# Editing a nanobody against an Adineta ricciae methyltransferase

A tryptophan on a target helix meets both CDR1 and CDR3 of the starting nanobody, beside a largely hydrophobic stretch of strands. The target is a SAM-dependent methyltransferase from Adineta ricciae, possibly just one domain of it.

Target sequence: MNLSKHCCSAFAEPGEERQAFQAQGHQDYDNFLKYRAEEVHLGGVLILAHCCVNEQGSTGCDQALHLVYKCAQSFLAPEELLEFNYSTYLNSYAECIDPDLLARHSFQLIKAGFARIASPLYAKYRDGKLTLDEFAHAKSEWIRSWSESSLEQALKTTGLRSNENTEQVLNQIWTRYEEEVREKPGEYDDCTFCTYMALKKI

Starting nanobody: QVQLVESGGGLVQAGGSLRLSCAASRSTYFIFLMGWYRQAPGKQRELVADIFFFGTTNYADSVKGRFTIARDNAKNTAYLQMNSLKPEDTAVYYCNAILFGLFLRQLWGQGTQVTVSS

The predicted pose of the binder on its target:
């Protein structure tokens, strides 16, 4: 499945591409619960935590994801950019705790919560515990660690580059990312939205 | 890459105490949840205790009142204080951590043997 205008389905416009990612994500979560139910004995407790979007559809790191796409646009061929996406669909809190879905898999919801989890990096930078350069580098290393395998897969699938050229392009992307964060550090006070829950197998 | 470094297991007599430690290696990631699961031979891995970044804890019924979990967020380290140990607490104890970033990543330690003799 491809996204023609972004690398993250949370930013896809309403339409066929967004619906395809949503449908796959709902199926994946349903299958995930099915397999967890087979693995947990009667009366067992399962603790789950999932990244999610908030009520406005925000990921909490929207600017970081937009910057990844902007940097990828600068260095990837059109065919490579089309193949680059995170395959993950982010459910809402409501989608994660859907009582009918949980009951279909023999789970009783014991407790659930929604959390905003701020990155410690921006707080350290704001408090003077990191320099601007240290902050920008750490943010670049952070995003690289979550993104590089998806970029590598896109480059490998299209087969347009040697291994050395692939490494060079990736380094260019992350160098540009770091430069952009350094220019506007206040835009990268990222957070993650999380649904967490305890489920009892019934 | 982030790794979990475990310590503190061993052999102890019933009624004794042990303290397990689990430290996440140097990491810029946010560690939302840390805890322990245990697995005795021939049994499924089960939750023992966990602790969220904000301090909320969960305990298995079998260890409530005897085990205490705590974490030091500055060191990315969790501690499991195990008091009044019983032979049925004998198991391999696995540290578990949930990292939040763009998405979720789950880490497991290699496991620490705890043996409680009668």
């Amino acid at each position: 499945m491809n996204l023609s205008k972004h690398c993250c389905s949370a930013f896809a416009e309403p339409g066929e591409e967004r619906q395809a990612f949503q449908a796959q994500g709902h199926q994946d979560y349903d299958n995930f619960l099915k397999y967890r139910a087979e693995e947990v004995h009667l009366g067992g407790v399962l603790i789950l935590a999932h990244c999610c979007v908030n009520e406005q559809g925000s990921t909490g790191c929207d600017q970081a994801l937009h910057l990844v796409y902007k940097c990828a646009q600068s260095f990837l061929a059109p065919e490579e950019l089309l193949e680059f996406n995170y395959s993950t669909y982010l459910n809402s809190y409501a989608e994660c705790i859907d009582p009918d879905l949980l009951a279909r898999h023999s789970f009783q919801l014991i407790k659930a919560g929604f959390a905003r989890i701020a990155s410690p990096l921006y707080a350290k930078y704001r408090d003077g515990k990191l320099t601007l350069d240290e902050f920008a580098h750490a943010k670049s290393e952070w995003i690289r660690s979550w993104s590089e395998s998806s970029l590598e897969q896109a480059l490998k699938t299209t087969g347009l580059r040697s291994n050395e050229n692939t490494e060079q392009v990736l380094n260019q992307i992350w160098t540009r990312y770091e430069e952009e964060v350094r220019e506007k550090p206040g835009e990268y006070d990222d957070c993650t939205f999380c649904t967490y829950m305890a489920l009892k197998k019934i | 890459q982030v790794q979990l470094v475990e310590s503190g297991g061993g052999l102890v007599q019933a009624g004794g105490s042990l303290r397990l430690s689990c430290a996440a290696s140097r990491s810029t990631y946010f560690i939302f949840l840390m805890g322990w699961y245990r697995q005795a031979p021939g049994k499924q891995r089960e939750l023992v205790a966990d602790i969220f970044f904000f301090g909320t804890t969960n305990y298995a019924d079998s260890v409530k009142g005897r085990f205490t979990i705590a974490r030091d967020n500055a060191k990315n380290t969790a501690y499991l204080q195990m008091n009044s140990l019983k032979p049925e607490d004998t198991a391999v104890y696995y540290c578990n951590a949930i990292l939040f970033g763009l998405f979720l990543r789950q880490l497991w330690g290699q496991g620490t043997q705890v043996t409680v003799s009668s």

All structures here are computed, and each change in binding is a model's prediction about the interface, not a measurement. Numbering runs sequentially along each chain rather than following an antibody scheme. Each step edits the template, the best design so far.

## Phe100→Leu

What does Phe100→Leu in CDR3 do? Computed binding goes up, and the variant becomes the template. The phenylalanine lies against the target's Ala49, Cys51, Ile117, Thr192 and Cys194, while leucine keeps only Thr192 and Cys194. Lost contacts do not explain a gain, but a smaller hydrophobic group may fit these strands more easily.

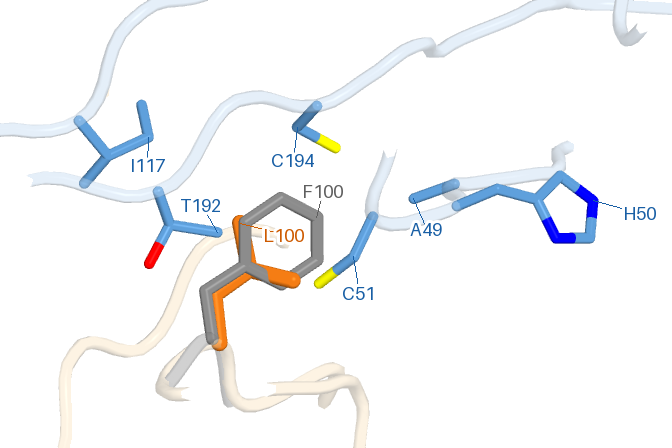
Phe100→Leu near target Thr192 and Cys194, with the old side chain gray, the new one orange and target residues blue. The close-ups each come from a single predicted structure, whose polar contacts are dashed; the text counts only contacts that most of the models share.

## Phe30→Trp

How does Phe30→Trp in CDR1 fare? Predicted affinity holds about level, so the template stays. Tryptophan retains the contact with target Ile117, extends along Ala118, Ser119 and Pro120, and hydrogen-bonds to the Ala118 backbone. The extra contacts bring no evident benefit.

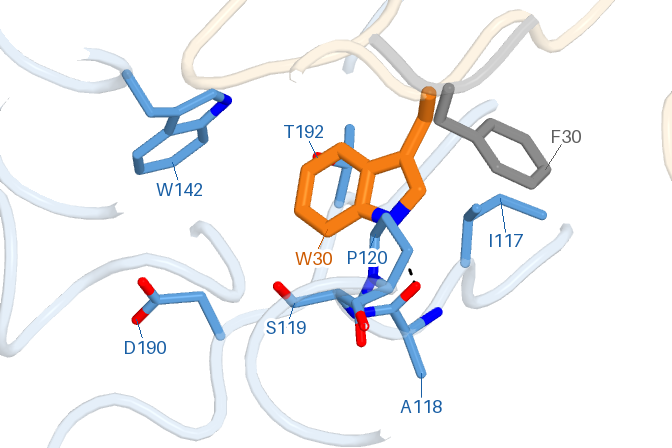
Phe30→Trp beside target Ile117, Ala118, Ser119 and Pro120.

## Thr56→Ser and Arg105→Lys

What follows from pairing Thr56→Ser in CDR2 with Arg105→Lys in CDR3? The pair outperforms the template in silico, and both edits are kept. Threonine only grazes target Lys111, whereas serine hydrogen-bonds to it. Lysine, like arginine, rests on target Trp146 and bonds to the Ser145 backbone. The new bond is a plausible cause, but neither edit is tested alone.

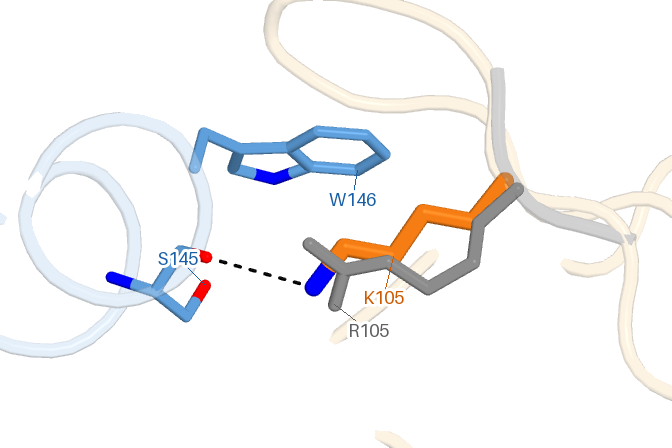
Arg105→Lys with target Ser145 and Trp146.

## Phe52→Tyr

What is the effect of Phe52→Tyr in CDR2? Predicted affinity rises, and tyrosine is carried forward. Either ring sits against target Tyr196, and the binder's Ile98 now reaches target Ala49. The added hydroxyl shows no hydrogen bond to the target, so the gain may reflect a subtle shift in seating.

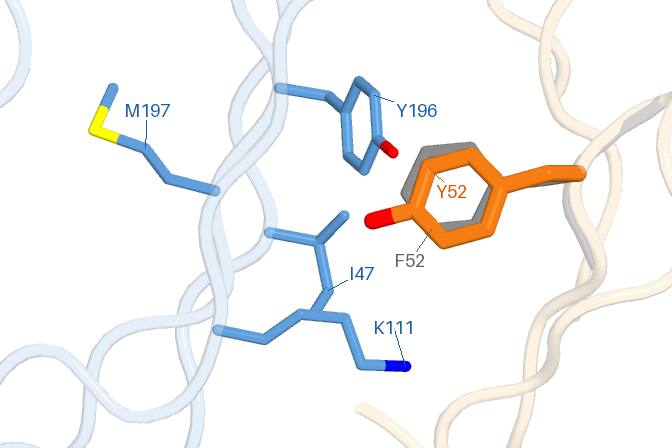
Phe52→Tyr near target Ile47, Lys111 and Tyr196.

## Leu102→Pro and Leu104→Gln

How does CDR3 respond to Leu102→Pro with Leu104→Gln? This variant scores above the template and replaces it. Proline keeps the target's Leu65, Trp142 and Trp146 but gives up Cys61, Tyr86 and Ile143. Position 104 trades target Ala49 for His50 and a hydrogen bond to the Cys51 backbone. The binder's Leu33 also gains target Ile47, and its Leu100 gains Cys51. Proline may stiffen the loop while glutamine's amide anchors it, though their shares cannot be separated.

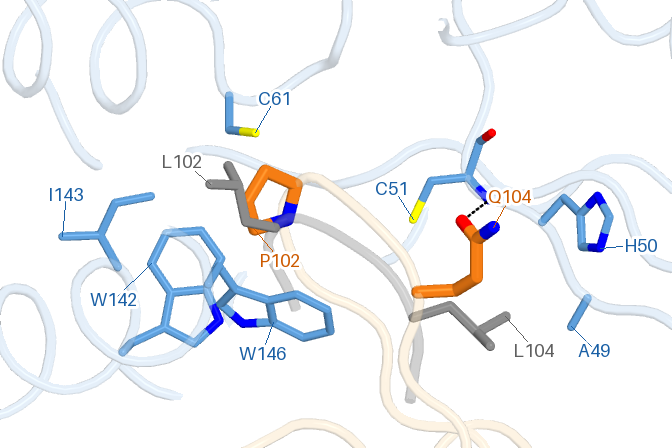
Leu102→Pro and Leu104→Gln among target His50, Cys51, Trp142 and Trp146.

## Pro102→Ala

What happens with Pro102→Ala in CDR3? Computed binding goes down, and proline stays. Alanine still meets target Trp146 but loses Leu65 and Trp142. A methyl group probably fills this hydrophobic spot less well than proline's ring, and it restrains the backbone less.

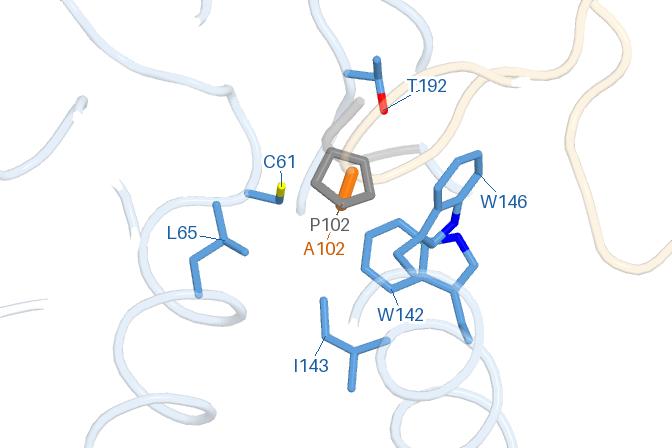
Pro102→Ala near target Leu65, Trp142 and Trp146.

## Tyr52→Ile

Where does Tyr52→Ile in CDR2 leave the design? It scores far below the template and is dropped. Tyrosine rests against target Tyr196, but isoleucine merely brushes that ring and Ile47. The binder's Phe32 loses target Ile117, and its Leu47 loses target Val45 and Ile47, although binder Phe54 and Asn58 pick up Ala115 and Val45 respectively. A branched aliphatic group seems a poor substitute for a flat ring here.

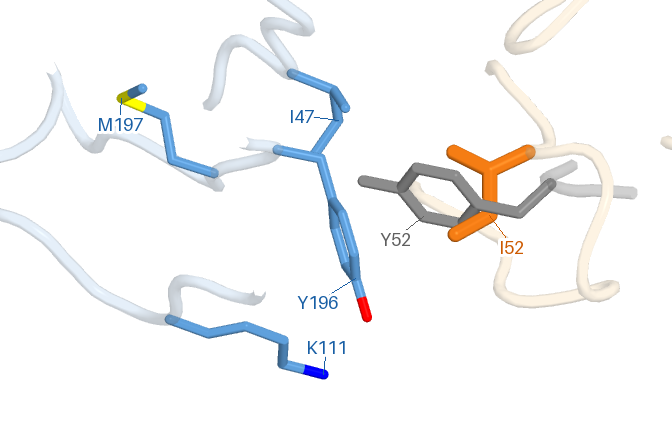
Tyr52→Ile near target Ile47 and Tyr196.

## Ser56→Asn and Phe103→Leu

What comes of Ser56→Asn in CDR2 plus Phe103→Leu in CDR3? Predicted affinity falls sharply, and neither is kept. Asparagine loses serine's bond to target Lys111 and finds no stable partner. Leucine holds target Thr88 and Trp146 but lets go of Tyr86 and Leu90. The binder's Phe53 and Pro102 also lose Ile117 and Leu65 respectively, while its Gln104 settles against Cys51. Either edit could be responsible.

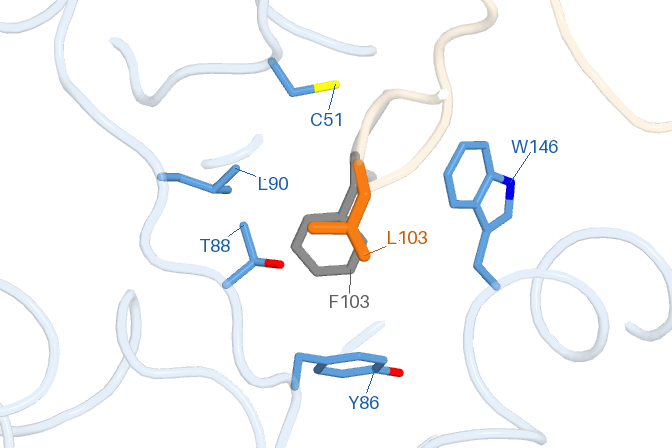
Phe103→Leu among target Tyr86, Thr88, Leu90 and Trp146.

## Gly101→Trp

How does Gly101→Trp in CDR3 compare? It underperforms badly in silico and is discarded. Glycine lightly touches the target's Cys51, Trp142, Trp146 and Thr192. Tryptophan lies against Trp146, but the nanobody adopts a different pose, suggesting that the original arrangement has no room for so large a ring.

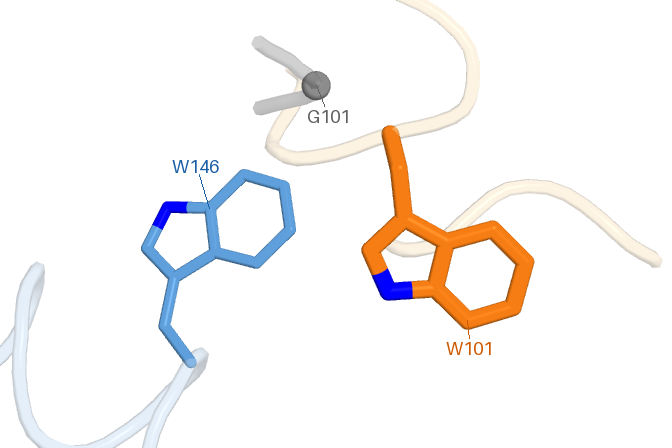
Gly101→Trp with target Trp146, the old binder laid onto the new pose.

## Tyr52→Asn

What does Tyr52→Asn in CDR2 bring? Computed binding drops, so tyrosine remains. Asparagine only skims target Tyr196. The binder's Phe53 loses Ile117, its Phe54 loses Tyr196, and its Glu46 no longer bonds to target His41. With both asparagine and isoleucine trailing tyrosine, the aromatic ring looks like the feature that matters.

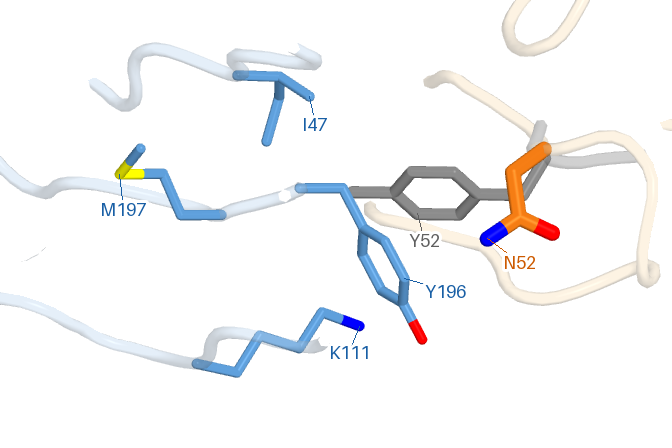
Tyr52→Asn near target Ile47, Lys111 and Tyr196.

## Phe32→Tyr

What is the result of Phe32→Tyr in CDR1? Predicted affinity falls steeply, and the template stands. The ring keeps target Ala49 and Ile117 but loses Cys194 and Tyr196. The binder's Leu47 and Asp50 also lose their hold on the target strand carrying Ile47, despite new contacts from binder Tyr29 and Phe103. The hydroxyl probably crowds a nonpolar patch that offers it no partner.

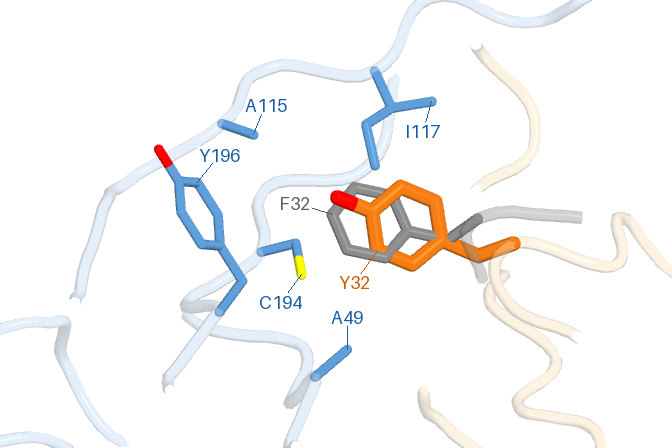
Phe32→Tyr among target Ala49, Ile117, Cys194 and Tyr196.

## Asp50→Glu

How does Asp50→Glu in CDR2 turn out? The variant scores far below the template and is set aside. Both acids contact target Ile47, but the binder's Asn58 loses its hydrogen bond to target Lys111. The longer side chain may disturb its neighbors, though the contacts hardly account for so large a drop.

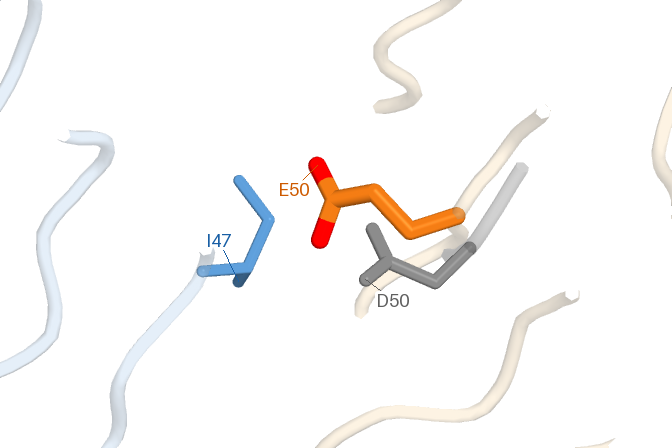
Asp50→Glu beside target Ile47.

## Tyr52→Phe and Phe54→Ile

What do Tyr52→Phe and Phe54→Ile do together in CDR2? Computed binding goes down a long way, and both are rejected. Phe52 still meets target Tyr196, but position 54 leaves that ring and has no lasting contact. The binder's Phe53 loses target Ile117 too. Phe52 already trailed tyrosine in an earlier template, so Ile54 cannot take all the blame.

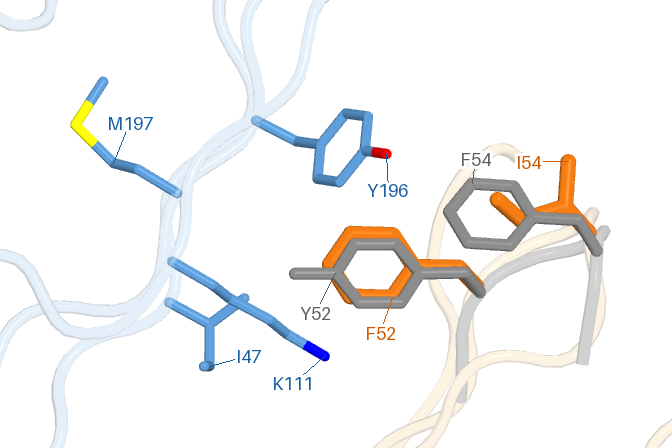
Tyr52→Phe and Phe54→Ile near target Tyr196.

## Gly101→Asp and Pro102→Ile

How do Gly101→Asp and Pro102→Ile in CDR3 perform? They underperform in silico and are not kept. The pose changes: aspartate just grazes target Trp142 and Trp146, while position 102 moves from those rings and Leu65 to Ile117 and Thr192. A charge in hydrophobic surroundings or the loss of proline's shape could each unsettle the loop.

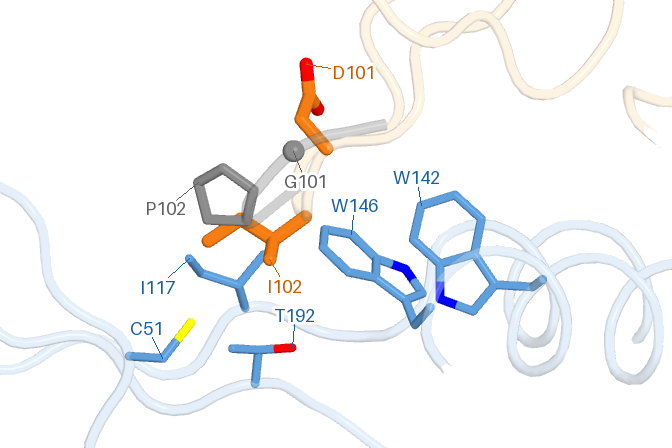
Gly101→Asp and Pro102→Ile near target Ile117, Trp142, Trp146 and Thr192, the old binder laid onto the new pose.

## Thr28→Ala and Phe54→Tyr

What about Thr28→Ala in CDR1 with Phe54→Tyr in CDR2? Predicted affinity falls markedly, leaving the template unchanged. Position 28 swaps a faint contact with target Leu121 for one with Trp142. Position 54 leaves target Tyr196 and only brushes Arg116 and Ile117, while the binder's Phe53 loses Ile117. The displaced ring is the likelier cause, but the edits are not isolated.

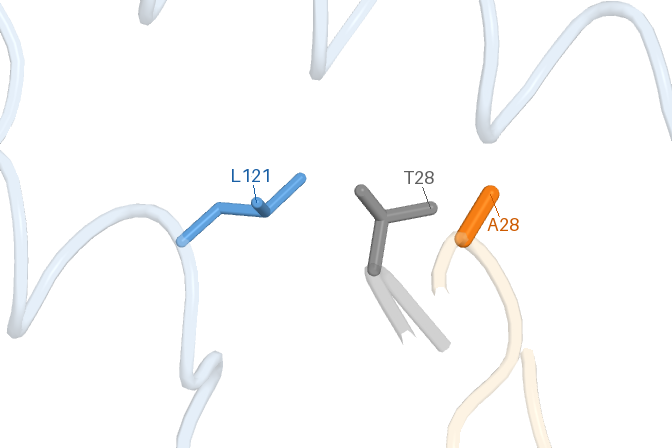
Thr28→Ala with target Leu121.

## The final design

The best design carries Phe52→Tyr, Thr56→Ser, Phe100→Leu, Leu102→Pro, Leu104→Gln and Arg105→Lys. Its computed binding is far above the start's, and its interface is predicted with confidence.

Final nanobody: QVQLVESGGGLVQAGGSLRLSCAASRSTYFIFLMGWYRQAPGKQRELVADIYFFGSTNYADSVKGRFTIARDNAKNTAYLQMNSLKPEDTAVYYCNAILLGPFQKQLWGQGTQVTVSS

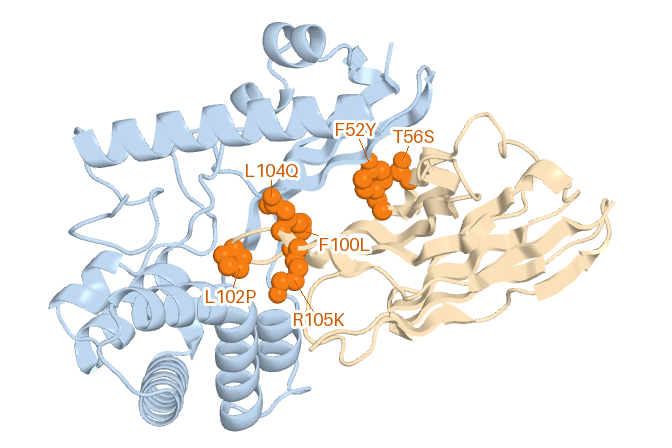
The final complex, with the target pale blue, the binder pale orange and side chains that differ from the start as orange spheres.

## What this target wants

On the target's strands, around Ala49, Ile117, Cys194 and Tyr196, the predictions favor hydrophobic groups of the right shape: binder Phe32, Tyr52 and Leu100, and probably Phe54. Around target Trp142 and Trp146, they favor a compact CDR3 with Gly101 and Pro102, probably helped by Phe103 reaching Tyr86 and Leu90.

The favored design also supplies hydrogen bonds, from binder Ser56 and Asn58 to Lys111, Gln104 to the Cys51 backbone, and Lys105 to the Ser145 backbone, though none is tested separately.

In the binder, the predictions argue against bulk at 101, alanine at 102, a nonaromatic residue at 52, a hydroxyl on Phe32 and a longer acid at 50. They favor fit over extra contact area, which earns nothing at position 30.